# Nanobody binder against YybR: interface notes

The target is a putative HTH-type transcriptional regulator, YybR, from Pseudomonadota; the chain used here may be one domain of it. Proteins of this helix-turn-helix type typically bind DNA.

Target sequence: MTKPTQKRGTGCPVTFALDSFGDRWSLIIIRDIMVHGKKTYTAFLESDESIATNILINRLKQLETDGIVKKTRDPENRRSYTYTLTSKGRDLAPVLMEMIRWSGKYDTRPEAMKDAANAITQDPEDFERRLRETAP

The binder is a nanobody (VHH). Residues are numbered straight along each chain as shown, not by an antibody scheme.

Starting design: QVKLQESGGGLVQPGESLTLSCAVSVRISTINSLGWYRQAPGKQREMVASIYGIHILRYLDSVKGRFTVSRDNTKNTVKLQMNSLKPEDTAIYYCNAVTLRGGRRYDYWGQGTQVTVSS

Modelled complex:
């Protein structure tokens, strides 16, 4: 029992989005799928942000329940699952892109990776197409 | 600690092709950015091709259509296919990897491989 019952559905579109991916980890998982091609629980654990196991399990389950990811059993390893984006999940590509662009404008640290934000600025349609093509 | 080792350089005639390979000591699926850079004598190092996650971001304008960067997750390598080589492509070619960890950026570089296109 890792998650309390949570109220949803005020009708506000910002609140709807926050209910789906407004926590720290949901968009990191989406980024890992779209940018890094990650598909498995073990791959998501290798995230640079060091997501805890109980949090990852709960976030993947919530994303599946919300229809953003699809979980399927690996036919070659029946004890393993893969996670892919649904059409609803792929529609988060512009959301991720705007986060990257905003961060590229304001993150002044030497660590800041700006190349993705610059690429979005130069050709946003191409960038979005590539993120969406990270099926399956 | 990521180690990078380039191979495949050499001396070729104009119009010929070379394939450079970069062996990566960690799974390339864990690396934020991969790429190829080159440095000609007396010039600054310049980006040739870059990859963000699994996506090709950019090519240097002068190599577009001639060079293709790719990843091979099975062999854990990054490759640069260089077609229609010109004397202006003569340089030491370097593989680069960028990781992010604990809010810190780490850039790793290989030793380089010489590509010489005779005039």
């Amino acid at each position: 029992m890792t998650k309390p019952t949570q109220k949803r559905g005020t009708g506000c579109p910002v609140t709807f989005a926050l209910d789906s991916f407004g926590d720290r980890w949901s968009l990191i998982i989406i980024r890992d799928i779209m940018v890094h091609g990650k598909k498995t629980y073990t791959a998501f654990l290798e995230s640079d942000e060091s997501i805890a196991t109980n949090i990852l399990i709960n976030r993947l389950k919530q994303l599946e329940t919300d229809g953003i990811v699809k979980k399927t059993r690996d036919p070659e390893n029946r004890r393993s699952y893969t996670y892919t984006l649904t059409s609803k999940g792929r529609d988060l590509a512009p959301v991720l892109m705007e986060m990257i662009r905003w961060s590229g404008k304001y993150d002044t640290r030497p660590e800041a990776m700006k190349d993705a934000a610059n690429a979005i600025t130069q050709d946003p349609e191409d960038f979005e197409r590539r993120l969406r093509e990270t099926a399956p | 600690q990521v180690k990078l080792q380039e191979s495949g350089g050499g001396l070729v005639q104009p119009g010929e092709s070379l394939t450079l390979s970069c062996a990566v000591s960690v799974r390339i699926s864990t690396i934020n950015s991969l790429g190829w850079y080159r440095q000609a004598p007396g010039k600054q190092r310049e980006m040739v091709a870059s990859i963000y996650g699994i996506h090709i971001l950019r090519y240097l304008d002068s190599v577009k259509g001639r060079f293709t960067v790719s990843r091979d997750n099975t062999k854990n390598t990054v490759k640069l296919q260089m077609n229609s080589l010109k004397p202006e492509d003569t340089a030491i070619y370097y593989c680069n990897a960028v990781t992010l960890r604990g809010g810190r950026r780490y850039d790793y570089w290989g030793q380089g491989t010489q590509v010489t296109v005779s005039s």

## How the starting design sits

All three CDR loops take part. In CDR1, Arg27 forms a salt bridge with target Glu46, and Asn32 hydrogen-bonds to target Asp48 while lying against target Met113. CDR2 covers the most ground. Tyr52 and Leu57 rest on a largely nonpolar patch that includes target Ala116 and Phe127, His55 reaches target Met34, Val35, Arg130, Leu131 and Thr134, and the backbones of Ile54 and Ile56 hydrogen-bond to the target. In CDR3, Val98 and Leu100 lean on target Met113, and Arg105 lies along target Glu111.

Both the structures and the outcomes below are computed; nobody has measured binding here. Each mutant is compared with the template, meaning the best design so far.

## The CDR3 contact with Met113

The first mutant carries Leu100Phe. Leu100 is a CDR3 residue whose side chain rests on target Met113. The mutant scores above the template and becomes the new template. Phe100 keeps the Met113 contact and adds one with target Asp48, while Tyr52 gives up its contact with target Phe127. The likely benefit is the larger, aromatic surface that phenylalanine offers to methionine.

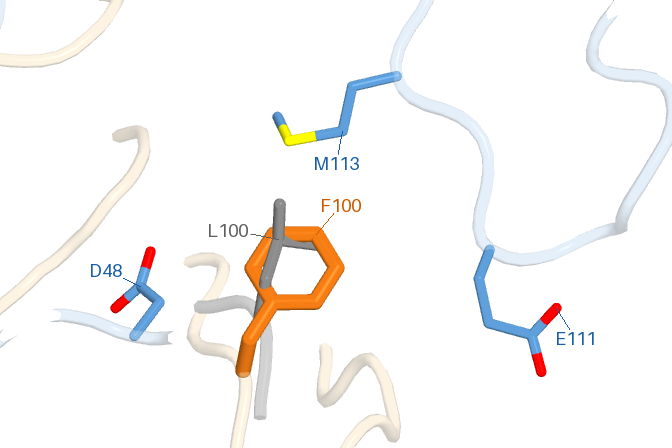
Close-up of Leu100Phe, with the old side chain in gray, the new one in orange and target residues Asp48, Glu111 and Met113 in blue. Here and below, any dashes link polar atoms that lie close in one sampled model; the text counts only contacts that most of the models share.

The next substitution is at the same position: Phe100Val. Phe100 now touches target Asp48 and Met113. The predicted effect is strongly negative, and the template stays. No trustworthy pose emerges for Val100, so there are no new contacts to read. Valine is smaller and has no ring, which may leave Met113 less well covered, but that alone does not explain so large a drop.

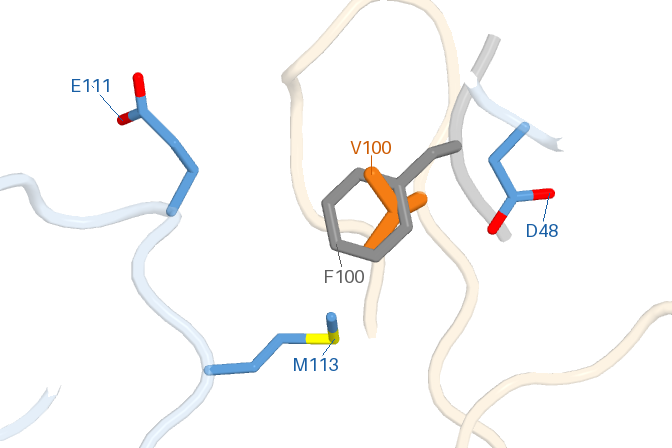
Close-up of Phe100Val near target residues Asp48, Glu111 and Met113.

Val98Tyr changes a CDR3 neighbour that, in the current template, only grazes target Met113. This mutant scores far below the template, which is kept. Tyr98 does rest on Met113, and so does Tyr52, but Asn32 loses its own contact there. Perhaps the bulky tyrosine crowds a place already occupied by other side chains.

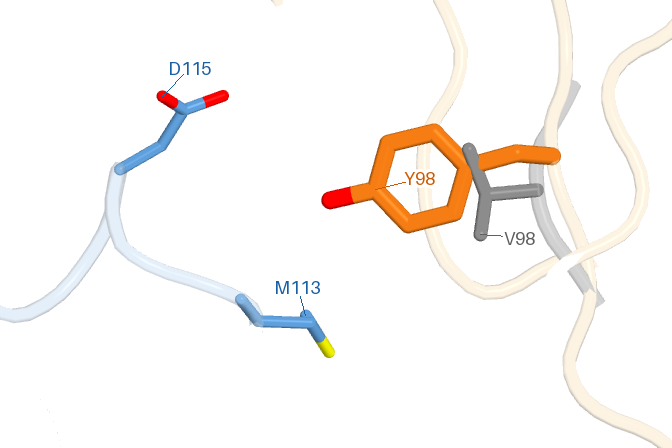
Close-up of Val98Tyr near target residues Met113 and Asp115.

## CDR2 position 55 and its surroundings

His55Gln replaces a central CDR2 side chain. His55 hydrogen-bonds to the backbone of target Met34 and lies against target Val35, Arg130 and Leu131. The mutant is level with the template, which is retained. Gln55 preserves all of these contacts and adds a hydrogen bond to Arg130; Tyr52 also reaches Met113. Both side chains are polar and can hydrogen-bond, which probably explains why the exchange is tolerated.

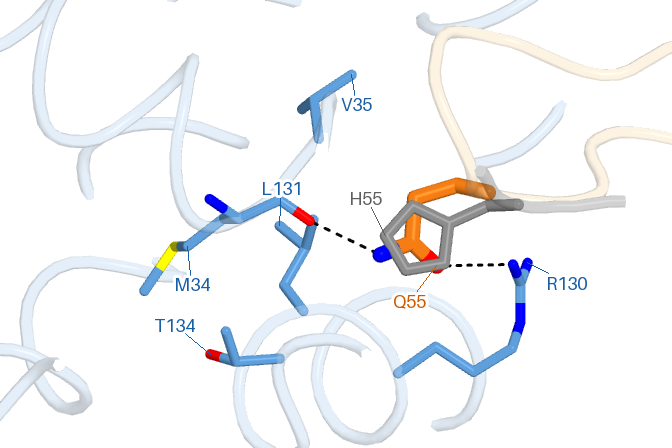
Close-up of His55Gln near target residues Met34, Val35, Arg130, Leu131 and Thr134.

Arg58Phe sits further along CDR2, where Arg58 forms a salt bridge with target Asp115. The predicted effect is close to neutral, and the template does not change. Phe58 finds no lasting partner on the target. Losing an opposite-charge pair at so little cost suggests that this salt bridge contributes little overall.

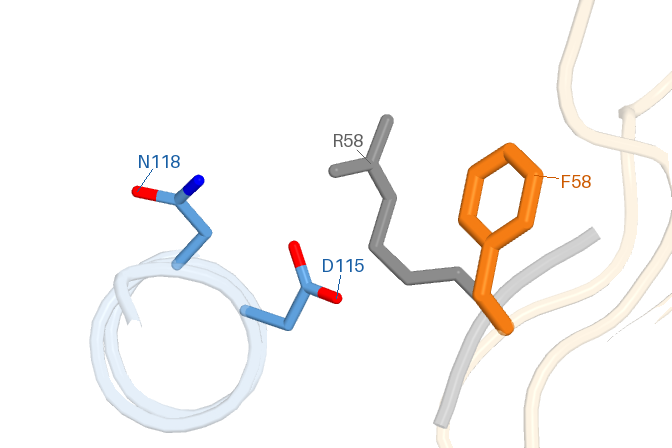
Close-up of Arg58Phe near target residues Asp115 and Asn118.

Ser33Phe turns to CDR1, where the small Ser33 just brushes target Met113. The substitution is predicted to impair binding, so the template stands. Phe33 gains a firm contact with Met113, but Asn32 loses its own. The large ring may simply displace its neighbour, for no net gain.

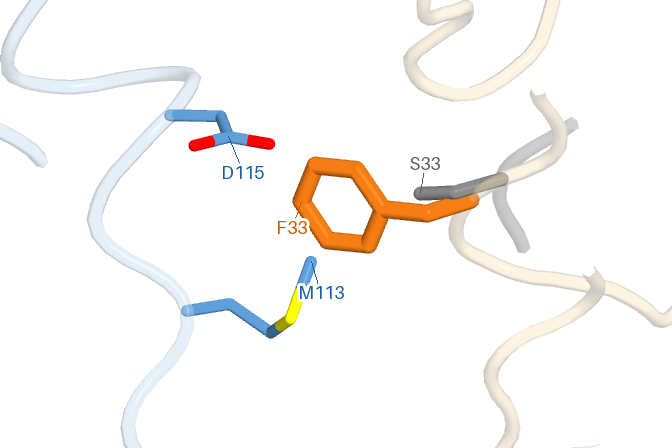
Close-up of Ser33Phe near target residues Met113 and Asp115.

His55Arg/Phe100Ser changes two loops at once. His55 makes the contacts with Met34, Val35, Arg130 and Leu131 described above, and Phe100 covers Asp48 and Met113. The pair comes out about even with the template, which remains in place. Arg55 keeps the hydrogen bond to the Met34 backbone, adds one to target Glu133 and still lies against Arg130, while Ser100 has only slight contact with Asp48 and Met113. Ser33 gains a hydrogen bond to Asp115. New polar contacts may offset the lost aromatic surface, but the two effects cannot be separated.

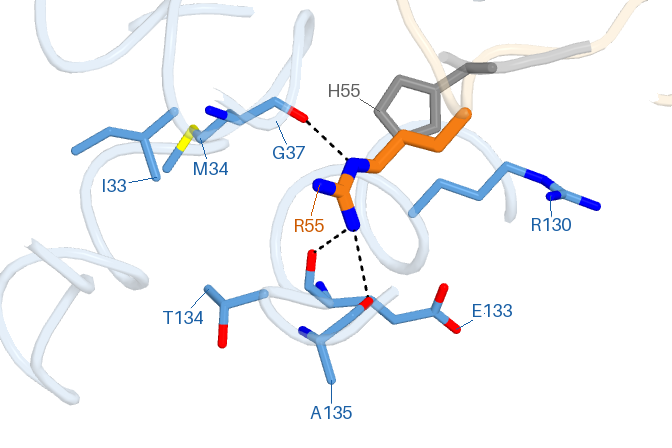
Close-up of His55Arg near target residues Ile33, Met34, Gly37, Arg130, Glu133, Thr134 and Ala135.

Ile31Phe is a CDR1 substitution at a residue that makes only marginal contact with target His36. The mutant scores below the template, and the template is kept. Phe31 has no steady contact with the target. The contacts do not account for the loss.

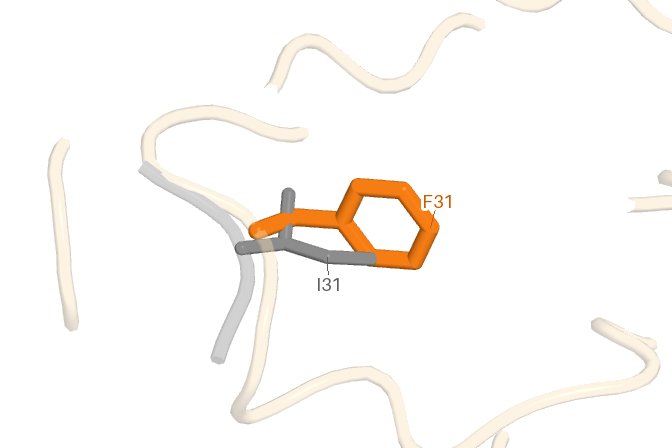
Close-up of Ile31Phe, where no target residue is near enough to be drawn.

## The core of CDR2

Tyr52Leu/Ile56Arg alters two CDR2 positions. Tyr52 lies on target Val35 and Ala116, and the backbone of Ile56 hydrogen-bonds to target Arg130. Together the substitutions are predicted to impair binding severely, and the template is unchanged. The computed structure is too uncertain to show new contacts. Leucine removes an aromatic ring, and arginine brings a positive charge close to the target's own Arg130; either could hurt, and the mutant cannot say which does.

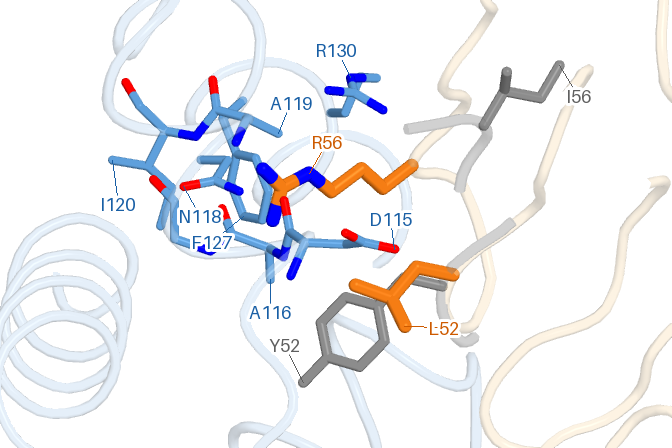
Close-up of Tyr52Leu/Ile56Arg, laid onto the earlier design's pose, near target residues Asp115, Ala116, Ala117, Asn118, Ala119, Ile120, Phe127 and Arg130.

His55Gly removes the whole side chain that holds the Met34 backbone and covers Val35, Arg130 and Leu131. This mutant falls far below the template, which stays. No reliable pose is found. Glycine has no side chain to replace any of those contacts, which is the simplest explanation.

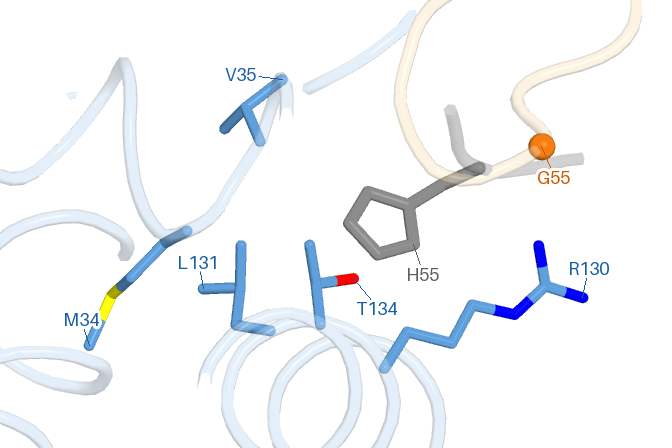
Close-up of His55Gly near target residues Met34, Val35, Arg130, Leu131 and Thr134.

Thr30Ile/Gly53Asp pairs a CDR1 residue that lightly touches target Glu46 with a CDR2 glycine that lies close to target Val35 and His36. The predicted effect is strongly negative, and the template holds. Again the pose cannot be relied on. A charged side chain beside nonpolar Val35 is a plausible problem, though the share of each substitution is unknown.

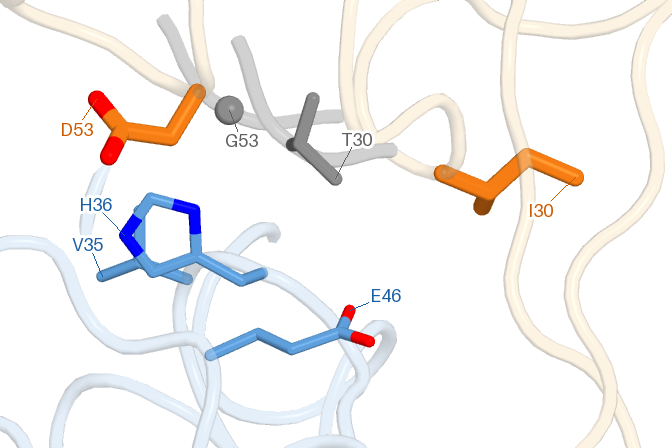
Close-up of Thr30Ile/Gly53Asp near target residues Val35, His36 and Glu46.

Gly53Ala tests the same glycine with the smallest possible side chain. It scores below the template, and the template is retained. Ala53 now rests on Val35, and Tyr52 reaches Met113 and Asp115. In exchange, the backbone hydrogen bond between Ile54 and Val35 disappears, as do the contacts of Asn32 with Met113 and Leu57 with Asp115. Even one methyl group seems to take up room that the loop needs.

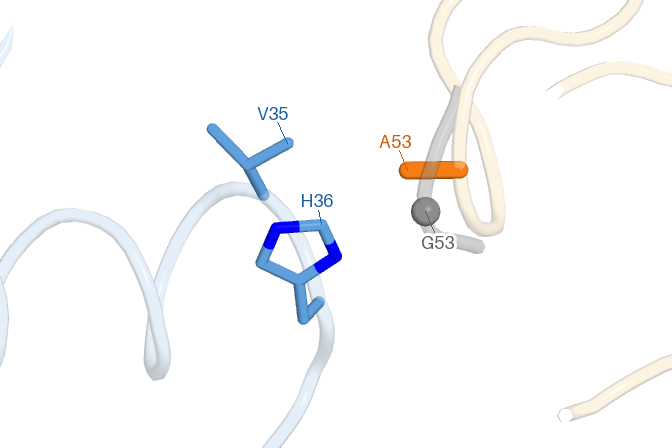
Close-up of Gly53Ala near target residues Val35 and His36.

Tyr52Trp enlarges the aromatic residue that covers Val35 and Ala116. The mutant is predicted to improve binding and becomes the new template. Trp52 keeps both contacts and also reaches target Ile100 and Phe127. Its broader aromatic surface probably suits this nonpolar patch.

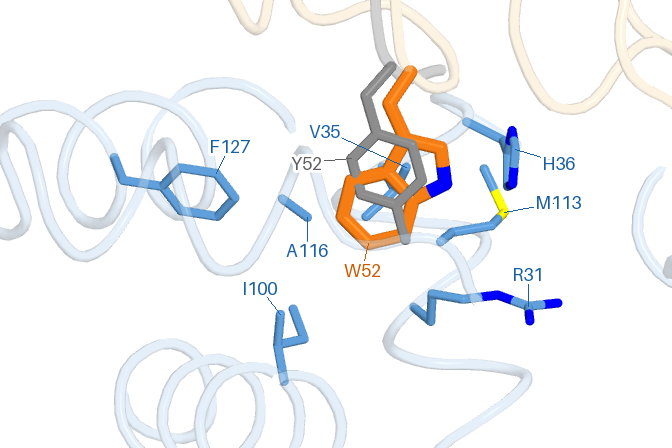
Close-up of Tyr52Trp near target residues Arg31, Val35, His36, Ile100, Met113, Ala116 and Phe127.

Gly53Ser returns to the tight glycine beside Val35 and His36, this time with a small polar side chain. The result is far below the template, which does not change. The pose is too unsure to give contacts, but added bulk at this spot remains a reasonable suspect.

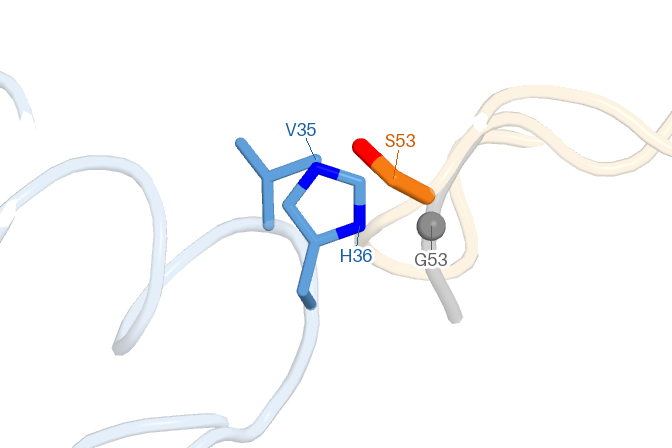
Close-up of Gly53Ser, laid onto the earlier design's pose, near target residues Val35 and His36.

## Where CDR1, CDR2 and CDR3 work together

Asn32Tyr/Trp52Tyr joins CDR1 to CDR2. Asn32 hydrogen-bonds to Asp48 and touches Met113; Trp52 covers Val35, Ile100, Ala116 and Phe127. The pair is predicted to impair binding greatly, so the template stays. Tyr32 lies on His36 and Met113 but has no hydrogen bond to Asp48, and Tyr52 no longer reaches Ile100. Trp52Tyr merely reverses the previous gain, which was not a large one, so Asn32Tyr probably accounts for much of the fall.

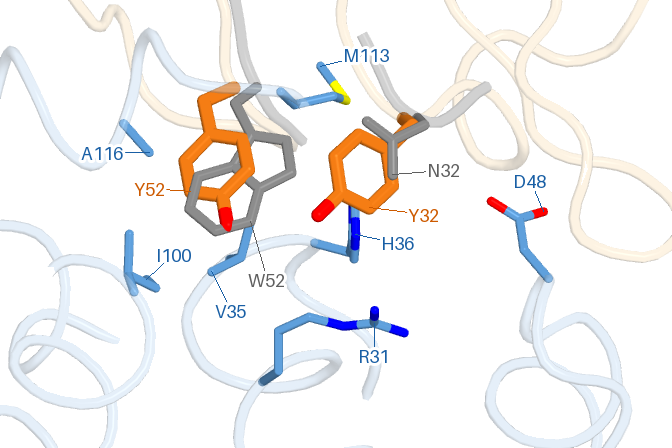
Close-up of Asn32Tyr/Trp52Tyr near target residues Arg31, Val35, His36, Asp48, Ile100, Met113 and Ala116.

His55Gln/Arg58Leu combines two CDR2 substitutions. His55 hydrogen-bonds to the Met34 backbone and to Thr134 and lies against Val35 and Arg130, while Arg58 pairs with Asp115. The predicted effect is positive, and this mutant is the new template. Gln55 keeps those contacts and adds hydrogen bonds to Arg130 and a contact with Leu131. Leu58 settles on Asp115, Asn118 and Ala119. Ser50 and Lys64 gain hydrogen bonds to Asp115 and Gln122, and Trp52 trades Phe127 for Arg31. His55Gln alone was neutral in an earlier template, so Leu58 may matter, but it is never tested by itself.

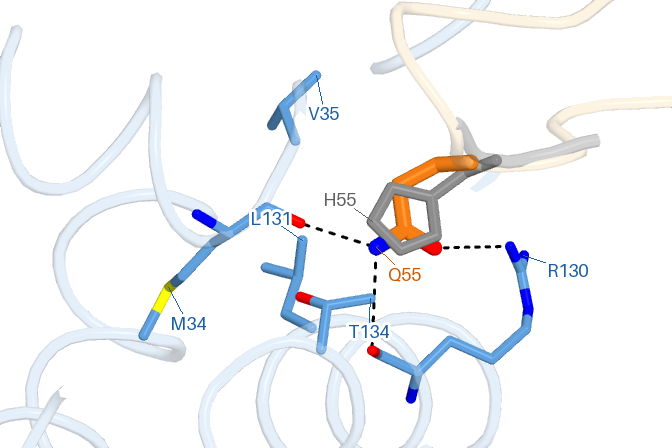
Close-up of His55Gln near target residues Met34, Val35, Arg130, Leu131 and Thr134.

Gly53Ser/Arg105Lys changes the CDR2 glycine near Val35 and His36 together with the CDR3 arginine that lies along Glu111. The mutant scores far below the template, which is kept. Ser53 hydrogen-bonds to His36 and to the Val35 backbone, and Lys105 still touches Glu111. However, the salt bridge from Arg27 to Glu46, the backbone bond between Ile54 and Val35, and the contact of Trp52 with Arg31 are all lost. Gly53Ser was as harmful alone, so it may be enough to explain the drop; the effect of Arg105Lys remains open.

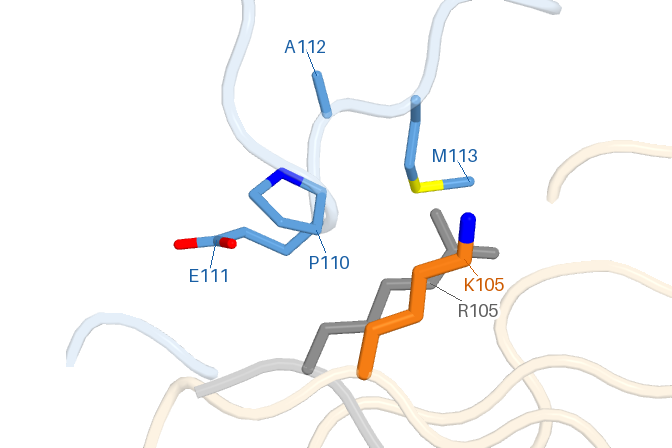
Close-up of Arg105Lys near target residues Pro110, Glu111, Ala112 and Met113.

## The final design

The best design is the template carrying Leu100Phe, Tyr52Trp, His55Gln and Arg58Leu. It scores far above the starting design, and its predicted interface is confident.

Final sequence: QVKLQESGGGLVQPGESLTLSCAVSVRISTINSLGWYRQAPGKQREMVASIWGIQILLYLDSVKGRFTVSRDNTKNTVKLQMNSLKPEDTAIYYCNAVTFRGGRRYDYWGQGTQVTVSS

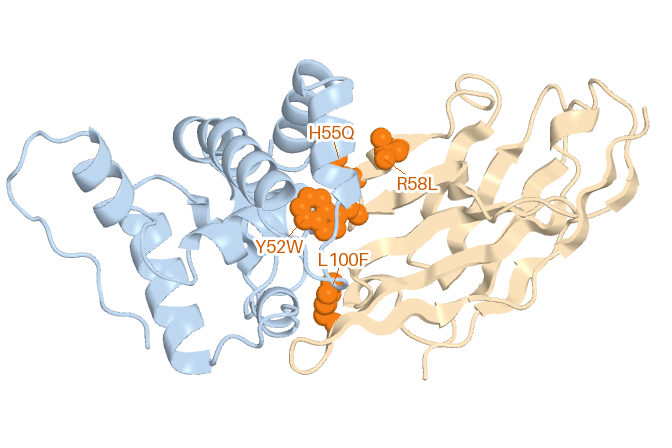
The whole final complex, with the target in pale blue, the binder in pale orange and the side chains that differ from the start shown as orange spheres.

## What this target wants from a binder

The predictions favor a CDR2 that does most of the work. Position 52 favors a broad aromatic side chain, tryptophan over tyrosine, against Val35 and Ala116. Position 55 favors a polar side chain that can hydrogen-bond to the Met34 backbone: histidine and glutamine are interchangeable when swapped alone, arginine is tolerated alongside another change, and glycine fails. Position 58 does not need its positive charge, and leucine looks favorable there, though only in company with Gln55.

Position 53 is best left as glycine. Alanine and serine each lower the prediction, and aspartate does so in a pair.

Around Met113, phenylalanine at position 100 is preferred to leucine and clearly to valine; serine holds level only alongside Arg55. More bulk nearby does not help: large aromatics at positions 33 and 98 add contact with Met113 yet score worse. Asn32, with its hydrogen bond to Asp48, appears worth keeping, although its replacement was tried only in a pair.

The broader lesson is that a new contact is not a gain in itself. The predictions favor substitutions that widen a contact while leaving the neighbouring ones in place.